# Reading a nanobody interface on a zinc ribbon protein

The starting design is a nanobody that sits against a zinc ribbon domain-containing protein from a candidate division Zixibacteria bacterium, gripping a helix near the end of the target chain.

Target sequence: MLNTINCWSCKEEVEVPEKVTRQDECPKCGTPLKCCFHCRFYDKEAYHQCLEPQAEWVRYKEKANFCEYFKYRFAYMEKQEEMPLDTPEARKNAWDSLFED

Starting nanobody: DVQLVESGGGLVQPGGSLRLSCAASGRGFIIKLMGWFRQAPGKAREFVVAITPQGATDDAVSLEGRFTISRDNAKNTVYLQINSLRPEDTAVYYCASIALIPDPRPGTAELKLYWGQGTLVTVSS

The predicted pose of the binder on its target:
């Protein structure tokens, strides 16, 4: 199964349980899995460091939380995020290929 | 889905300036590009300017640098500053975004294009 994350604490790629619980811990270092640093909505530049406007503010991003909107930031998502459109030609091709003429 | 909300359009005199905003929101997507297109009456929608999350910009050469894009990383918002406005700049301005839909299967992640509803800019004496 492809449900893995990169642990923020130990940096290892670890499998996460299909059902999210607050008691889940990284099998390699013991840090809580259900925390903002492992959430796909975490963004250090965003308001309250969270891209989900309906979520309540969570002060301690490293601690297990009670957030109802938590979704794992899977490792494949991080890899796909690191694939930038980094040349002007690539960006032009992206616009052209997606623009419906 | 990515939702794009534009604001800032209106009536301005030639030589004036205007600043448009576009706020992006949504779930399950990674924004790769944000930018602006425009469509004048009776014409095709045309590219104006775009910016990457890393701050690189692309602009249409024909607009002679009068259109400047910037971004606010904290709010997932881009801004279009339009200077030295001319009557031919009259158009509906559309915010656009290319976002990646994450997919764990190799080679299956998709880029998608999203549009705002448009904001009218009228340049008239």
């Amino acid at each position: 199964m492809l449900n893995t994350i990169n642990c923020w604490s130990c940096k290892e790629e670890v499998e996460v349980p299909e059902k999210v619980t607050r008691q889940d811990e990284c099998p390699k270092c013991g840090t809580p899995l259900k925390c903002c640093f492992h959430c796909r909505f975490y963004d250090k530049e965003a308001y309250h460091q969270c891209l989900e406007p309906q979520a309540e503010w969570v002060r301690y991003k490293e601690k297990a939380n009670f957030c109802e909107y938590f979704k794992y930031r899977f490792a494949y998502m991080e890899k796909q995020e690191e694939m930038p459109l980094d040349t002007p030609e690539a960006r032009k091709n992206a616009w052209d290929s997606l623009f419906e003429d | 889905d990515v939702q794009l909300v534009e604001s800032g359009g209106g009536l301005v005199q030639p030589g004036g300036s205007l600043r448009l905003s576009c706020a992006a929101s949504g779930r399950g997507f990674i924004i790769k590009l944000m930018g602006w297109f425009r469509q004048a009456p009776g014409k095709a929608r045309e590219f104006v300017v775009a910016i990457t999350p890393q701050g690189a910009t692309d602009d249409a050469v024909s607009l002679e640098g009068r259109f400047t894009i910037s971004r606010d990383n904290a709010k997932n918002t881009v801004y279009l500053q339009i200077n030295s406005l001319r009557p031919e700049d009259t158009a509906v301005y559309y915010c656009a975004s290319i976002a990646l839909i994450p997919d764990p299967r190799p080679g299956t992640a998709e880029l998608k294009l999203y549009w705002g509803q448009g904001t009218l800019v009228t340049v008239s004496s």

Numbering runs sequentially along each chain, without an antibody scheme. The target helix presents R91, W95, L98 and F99 to a largely hydrophobic binder surface: L33 in CDR1, I98 and L113 in CDR3, and F37, F47 and W115 in the framework. Binder D58 in CDR2 forms a salt bridge with target R91, while the middle of CDR3 reaches target Y76, M77 and Q80.

All structures and outcomes here are computed predictions, with no binding measured. Each variant mutates the binder and is compared with the reference, the best design so far.

## The CDR1 and CDR3 surfaces

Q: What does L33->V + P102->I do to the starting design?

A: It scores far above it and becomes the reference. In CDR1, V33 keeps target R91 and W95 but lets go of L85. In CDR3, P102 packs only on target M77, whereas I102 also reaches R40 and Y76. The pose shifts, settling binder I30 against target R40, F41 and L51. This new packing may explain the gain, but neither mutation can be credited alone.

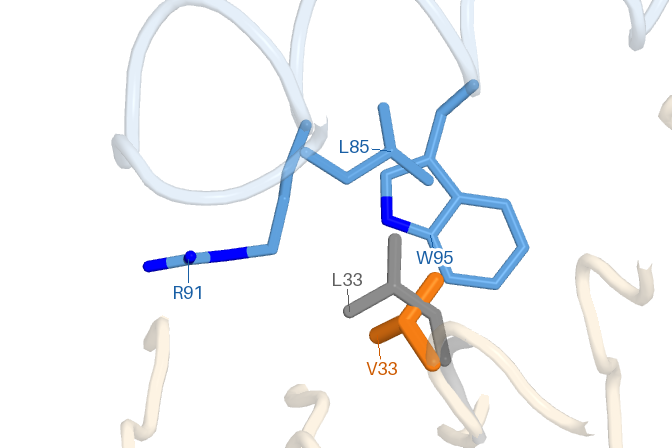
L33->V beside target L85, R91 and W95, with the old side chain gray, the new one orange and target residues blue. The close-ups each come from a single predicted structure, whose polar contacts are dashed; the text goes by what most predictions agree on, which may be fewer bonds.

Q: How does G28->F in CDR1 fare?

A: It is predicted to be strongly deleterious. G28 has no stable contact with the target, and the variant cannot be placed reliably. The loop may need glycine's flexibility or small size, though the contacts do not settle this.

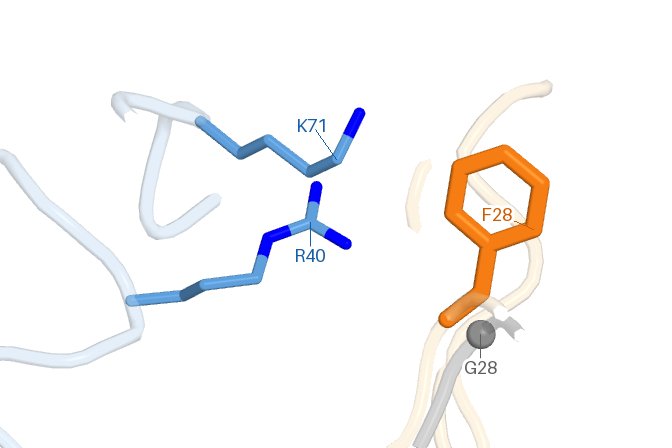
G28->F, shown with target R40 and K71.

Q: What follows from L113->P, late in CDR3?

A: The variant scores far below the reference. L113 rests on target W95, L98 and F99, and with proline no dependable pose emerges. Proline has less reach and restricts the backbone, either of which could spoil the fit against the helix.

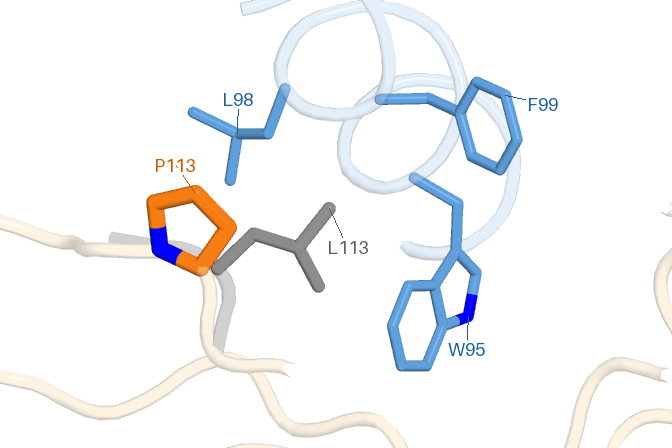
L113->P next to target W95, L98 and F99.

Q: And the combination G28->F + P106->T + L113->P?

A: It is predicted to diminish binding greatly. In a shifted pose, F28 finds target L2 and Y76, but P113 loses target W95, and binder I30 leaves its patch for target M77. T106 in CDR3 lacks proline's faint contact with target M1. The new packing apparently cannot make up for what is lost.

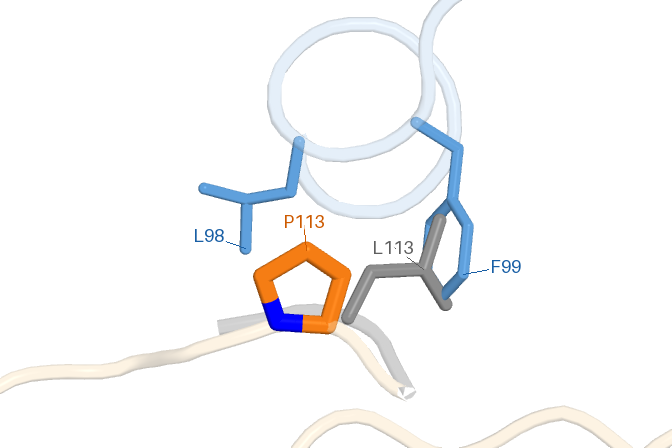
L113->P with target L98 and F99.

Q: What happens with I30->R + R105->E, in CDR1 and CDR3?

A: This pair scores below the reference. R30 gives up packing on target R40 and F41, keeps L51, forms salt bridges with D43 and E81, and hydrogen-bonds to the Y42 backbone. It also lies near the like charge of target R73. The pose moves, and binder Q54 loses its hydrogen bond to target D43. Binder position 105 has no lasting contact before or after.

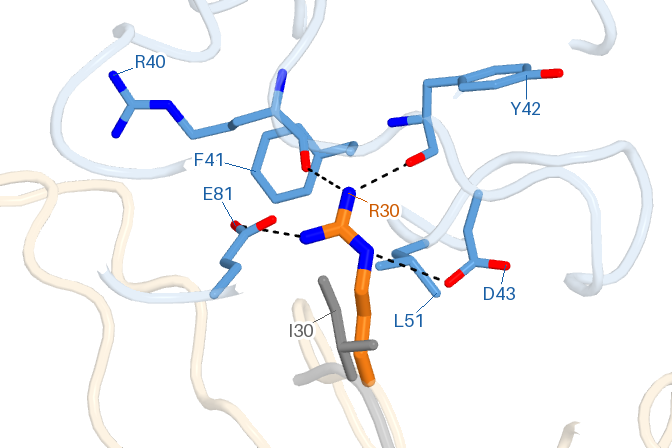
I30->R among target R40, F41, Y42, D43, L51 and E81.

Q: What does I30->R do by itself?

A: It too is predicted to be deleterious, so the arginine is enough to cause a decline. R30 makes the same contacts, and again binder P53 and Q54 lose their hold on target L51, D43 and E45. New salt bridges can plausibly cost more than they return when they displace packing and an existing hydrogen bond.

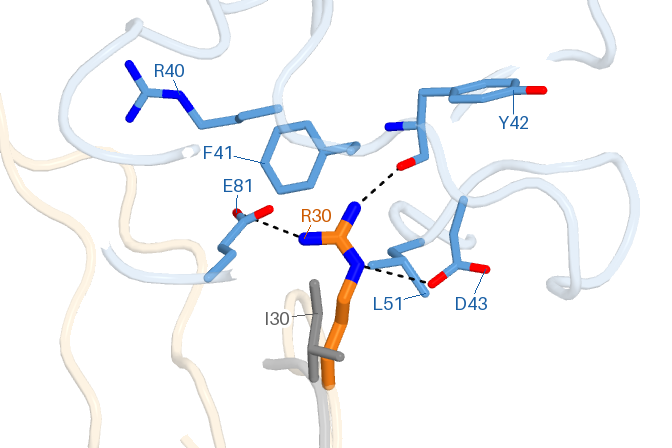
I30->R with target R40, F41, Y42, D43, L51 and E81.

Q: How does I30->V + A96->L compare?

A: It scores far below the reference. I30 normally covers target R40, F41 and L51, and A96, at the base of CDR3, meets target W95. The variant has no trustworthy placement. Valine may underfill one site and leucine may crowd the other, but this pair cannot separate the effects.

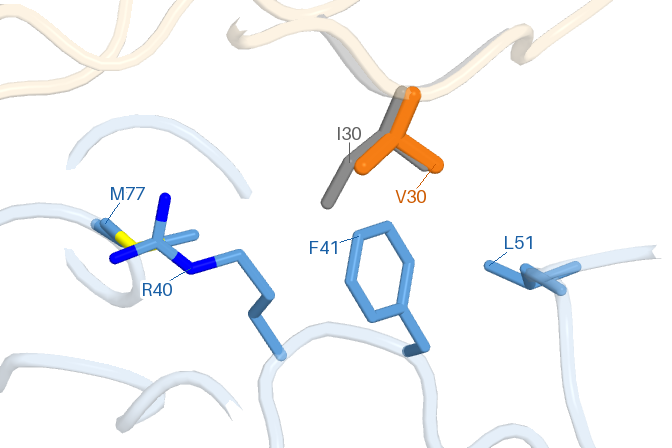
I30->V near target R40, F41, L51 and M77.

Q: What about L100->I + I101->V + L113->P, all in CDR3?

A: Together they are predicted to diminish binding sharply. In the reference, L100 only grazes target M77 and E81, I101 has no consistent partner, and L113 lies on the helix. The variant's pose is uncertain. Proline is the likeliest cause, given its effect alone.

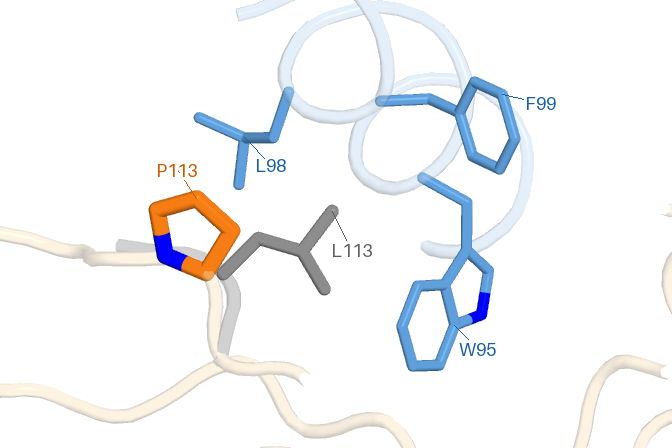
L113->P facing target W95, L98 and F99.

Q: What comes of R27->G in CDR1?

A: It is predicted to be beneficial, and joins V33 and I102 in the new reference. Although R27 meets target F41 and E52 in the starting design, it has no steady partner by this stage, and neither does glycine. Binder L100 and L111 gain packing on target Q80, while binder A109 loses its backbone hydrogen bond there. The benefit may be indirect, perhaps through a more flexible loop.

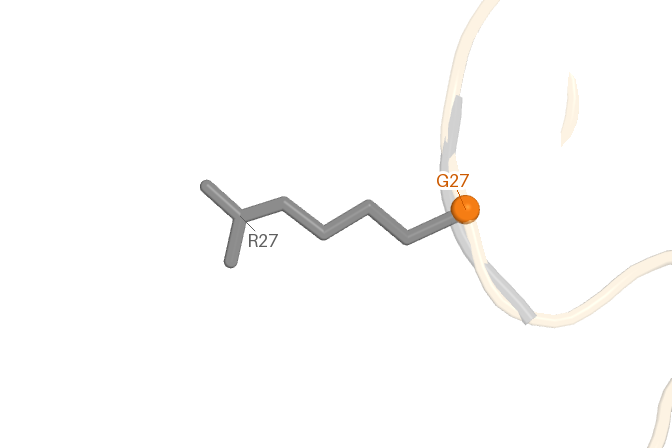
R27->G, with no target residue close enough to draw.

## CDR2 and the surrounding loop contacts

Q: Where does G35->D + Q54->H + S97->T land?

A: Its score falls far below the reference. G35 in CDR1 and S97 in CDR3 both brush target W95, while Q54 in CDR2 hydrogen-bonds to target D43 and packs on E45. The variant yields no reliable pose. A charge beside the tryptophan or a broken hydrogen bond could each be responsible.

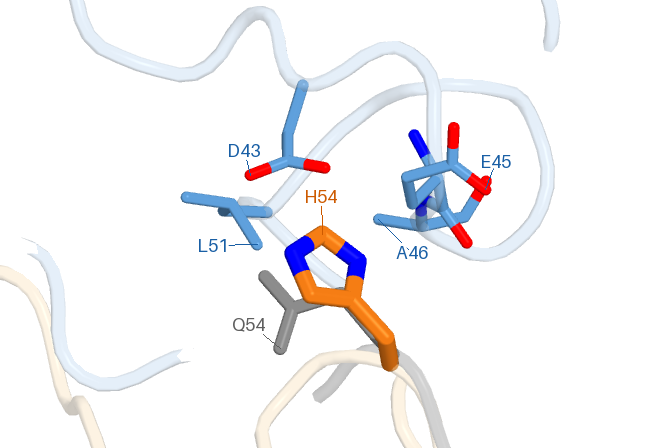
Q54->H beside target D43, E45, A46 and L51.

Q: What is the effect of I102->T in CDR3?

A: The mutation is predicted to be highly deleterious. I102 lies against target Y76 and M77, and the threonine variant cannot be positioned with confidence. Its hydroxyl probably suits this aromatic and methionine surface poorly.

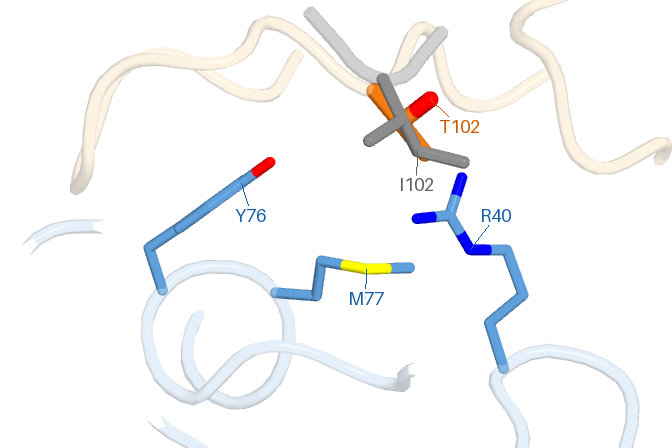
I102->T near target R40, Y76 and M77.

Q: How does CDR3 respond to I98->V + D103->W?

A: The variant scores far below the reference. I98 nestles against target A94, W95 and L98, whereas D103 just skims target Y76. With no convincing pose for the variant, lost packing at the helix and added bulk in the loop both remain possible causes.

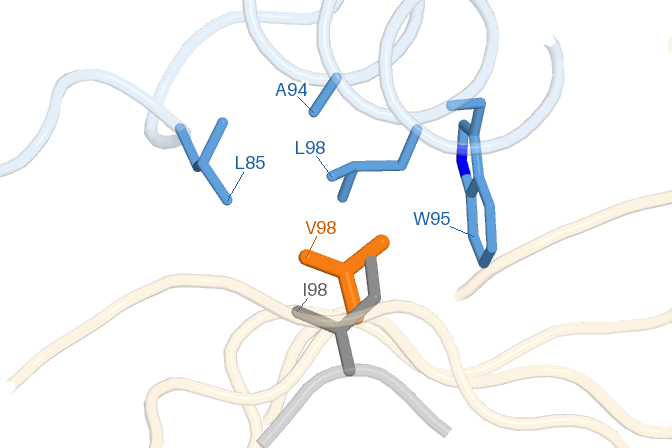
I98->V with target L85, A94, W95 and L98.

Q: What does I30->V do on its own?

A: It is predicted to diminish binding greatly. V30 still packs on target R40 and F41 but no longer reaches L51. Valine is only one carbon smaller, which suggests that this patch needs reach as well as hydrophobicity.

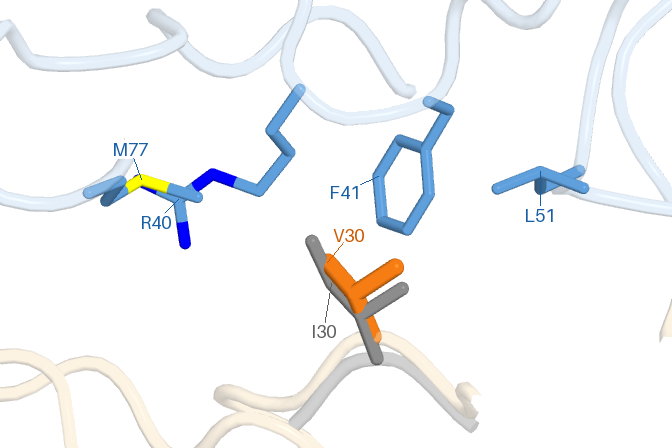
I30->V beside target R40, F41, L51 and M77.

Q: How does D58->I in CDR2 turn out?

A: It scores far below the reference. Isoleucine cannot reproduce the salt bridge from D58 to target R91, and the variant's placement becomes unreliable. The charge pair probably helps to hold the nanobody on the helix.

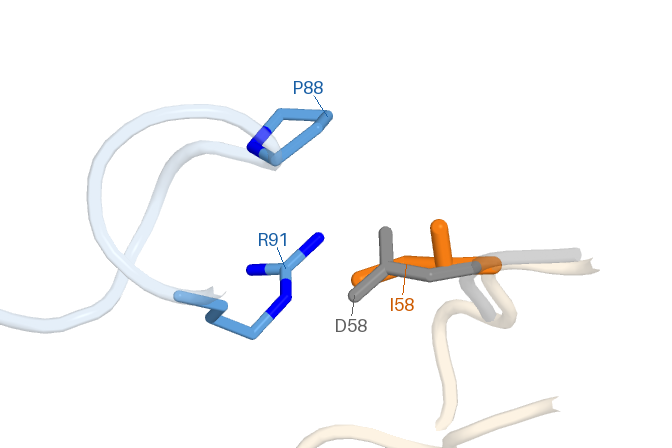
D58->I next to target P88 and R91.

## The CDR3 rim and the flanks of the helix

Q: What results from I102->V + P106->V + L111->F in CDR3?

A: The combination is predicted to boost binding, and all three mutations enter the reference. L111 packs on target Q80, while the larger F111 meets E81 and M83 instead. V102 keeps target M77 but loses Y76, and V106, like proline, only brushes target L2. Binder V33 gains target L85, D58 gains target P88, and L100 moves from target Q80 to E81. An aromatic ring against methionine is a plausible source of the gain, although no variant isolates it.

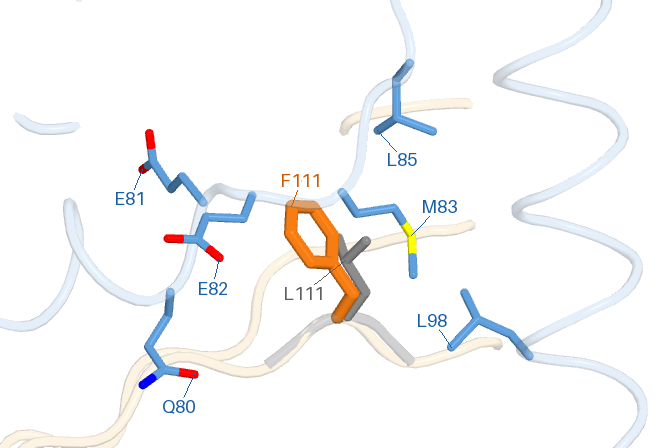
L111->F among target Q80, E81, E82, M83, L85 and L98.

Q: And A109->T, nearby in the same loop?

A: It is predicted to be strongly deleterious. A109 sits against target M77 and Q80, and with threonine there is no clear pose. A branched, polar side chain may not fit where a methyl group does.

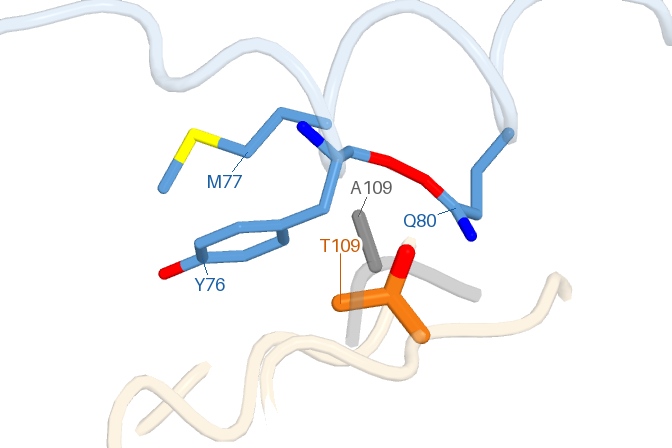
A109->T with target Y76, M77 and Q80.

Q: How does D58->M + K112->T perform?

A: The pair scores far below the reference. D58 packs on target P88 and pairs with R91, while K112 in CDR3 scarcely reaches target L98. The variant cannot be placed dependably. Loss of the salt bridge would fit both this result and D58->I, though T112 may contribute.

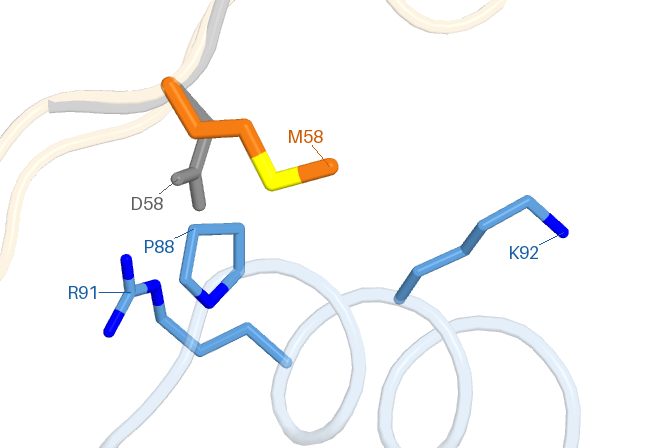
D58->M near target P88, R91 and K92.

Q: What does K32->R + A96->G bring?

A: These mutations are predicted to diminish binding steeply. K32 in CDR1 leans on target L85 and A96 on target W95, but the variant's arrangement is unresolved. Arginine keeps the charge with a bulkier tip, and glycine removes the methyl group that meets the tryptophan. Either could matter.

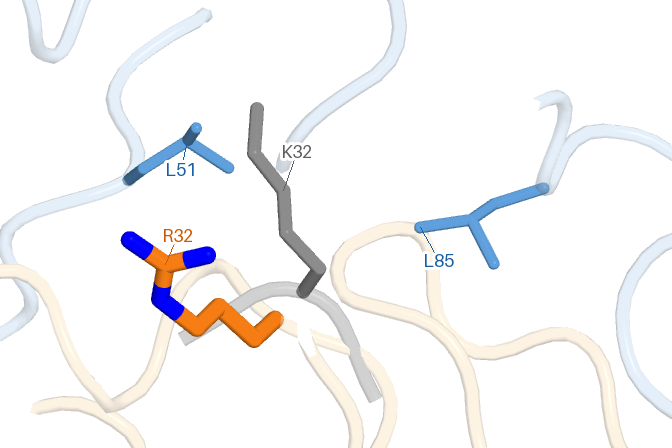
K32->R beside target L51 and L85.

Q: What happens with D103->N in CDR3?

A: It is predicted to be roughly neutral, and the reference stays. Both side chains only graze target Y76, so the charge seems to matter little here. Binder A109 loses its packing on target Q80 without an evident cost.

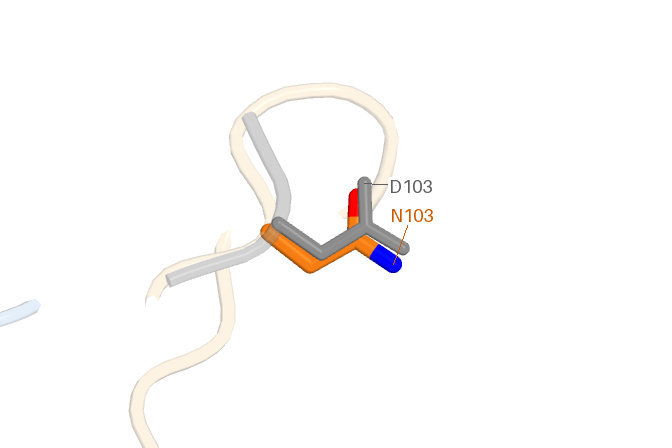
D103->N, with no target residue near enough to show.

## The interface as a whole

The best design carries R27->G + L33->V + P102->V + P106->V + L111->F. It scores far above the start, and its interface is predicted with confidence.

Final nanobody: DVQLVESGGGLVQPGGSLRLSCAASGGGFIIKVMGWFRQAPGKAREFVVAITPQGATDDAVSLEGRFTISRDNAKNTVYLQINSLRPEDTAVYYCASIALIVDPRVGTAEFKLYWGQGTLVTVSS

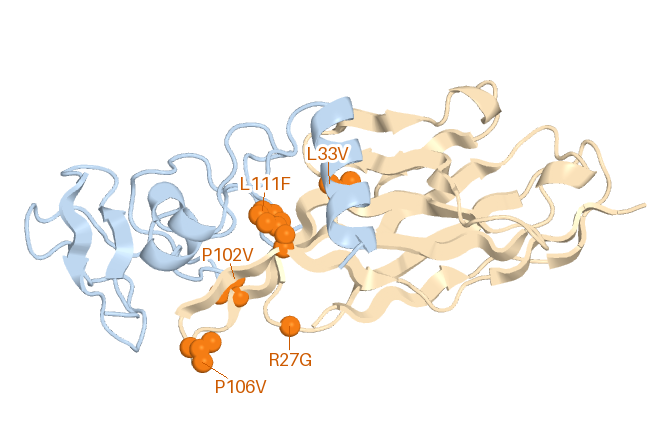
The final complex, with the target pale blue, the binder pale orange and side chains that differ from the start as orange spheres.

The predictions favor a hydrophobic cradle for target W95, L98 and F99, built from binder V33, F37, F47, A96, I98, L113 and W115, with an acidic residue at binder position 58 to pair with target R91. Leucine at 113 is strongly preferred to proline. Alanine looks safest at 96, although its larger and smaller replacements appear only alongside other mutations.

On the target's loops, they favor isoleucine at binder position 30, spanning target R40, F41 and L51, with binder Q54 hydrogen-bonded to target D43. Along target M77 to M83, they favor a branched hydrophobic residue at binder position 102, a small alanine at 109 and, within the combination tested, phenylalanine at 111. Away from the main contacts, glycine is preferred to arginine at binder position 27, and 103 accepts aspartate or asparagine.

The binder changes that the predictions most clearly disfavor are shortening I30 or swapping it for arginine, replacing D58 with a hydrophobic residue, and introducing phenylalanine at 28, threonine at 102 or 109, or proline at 113.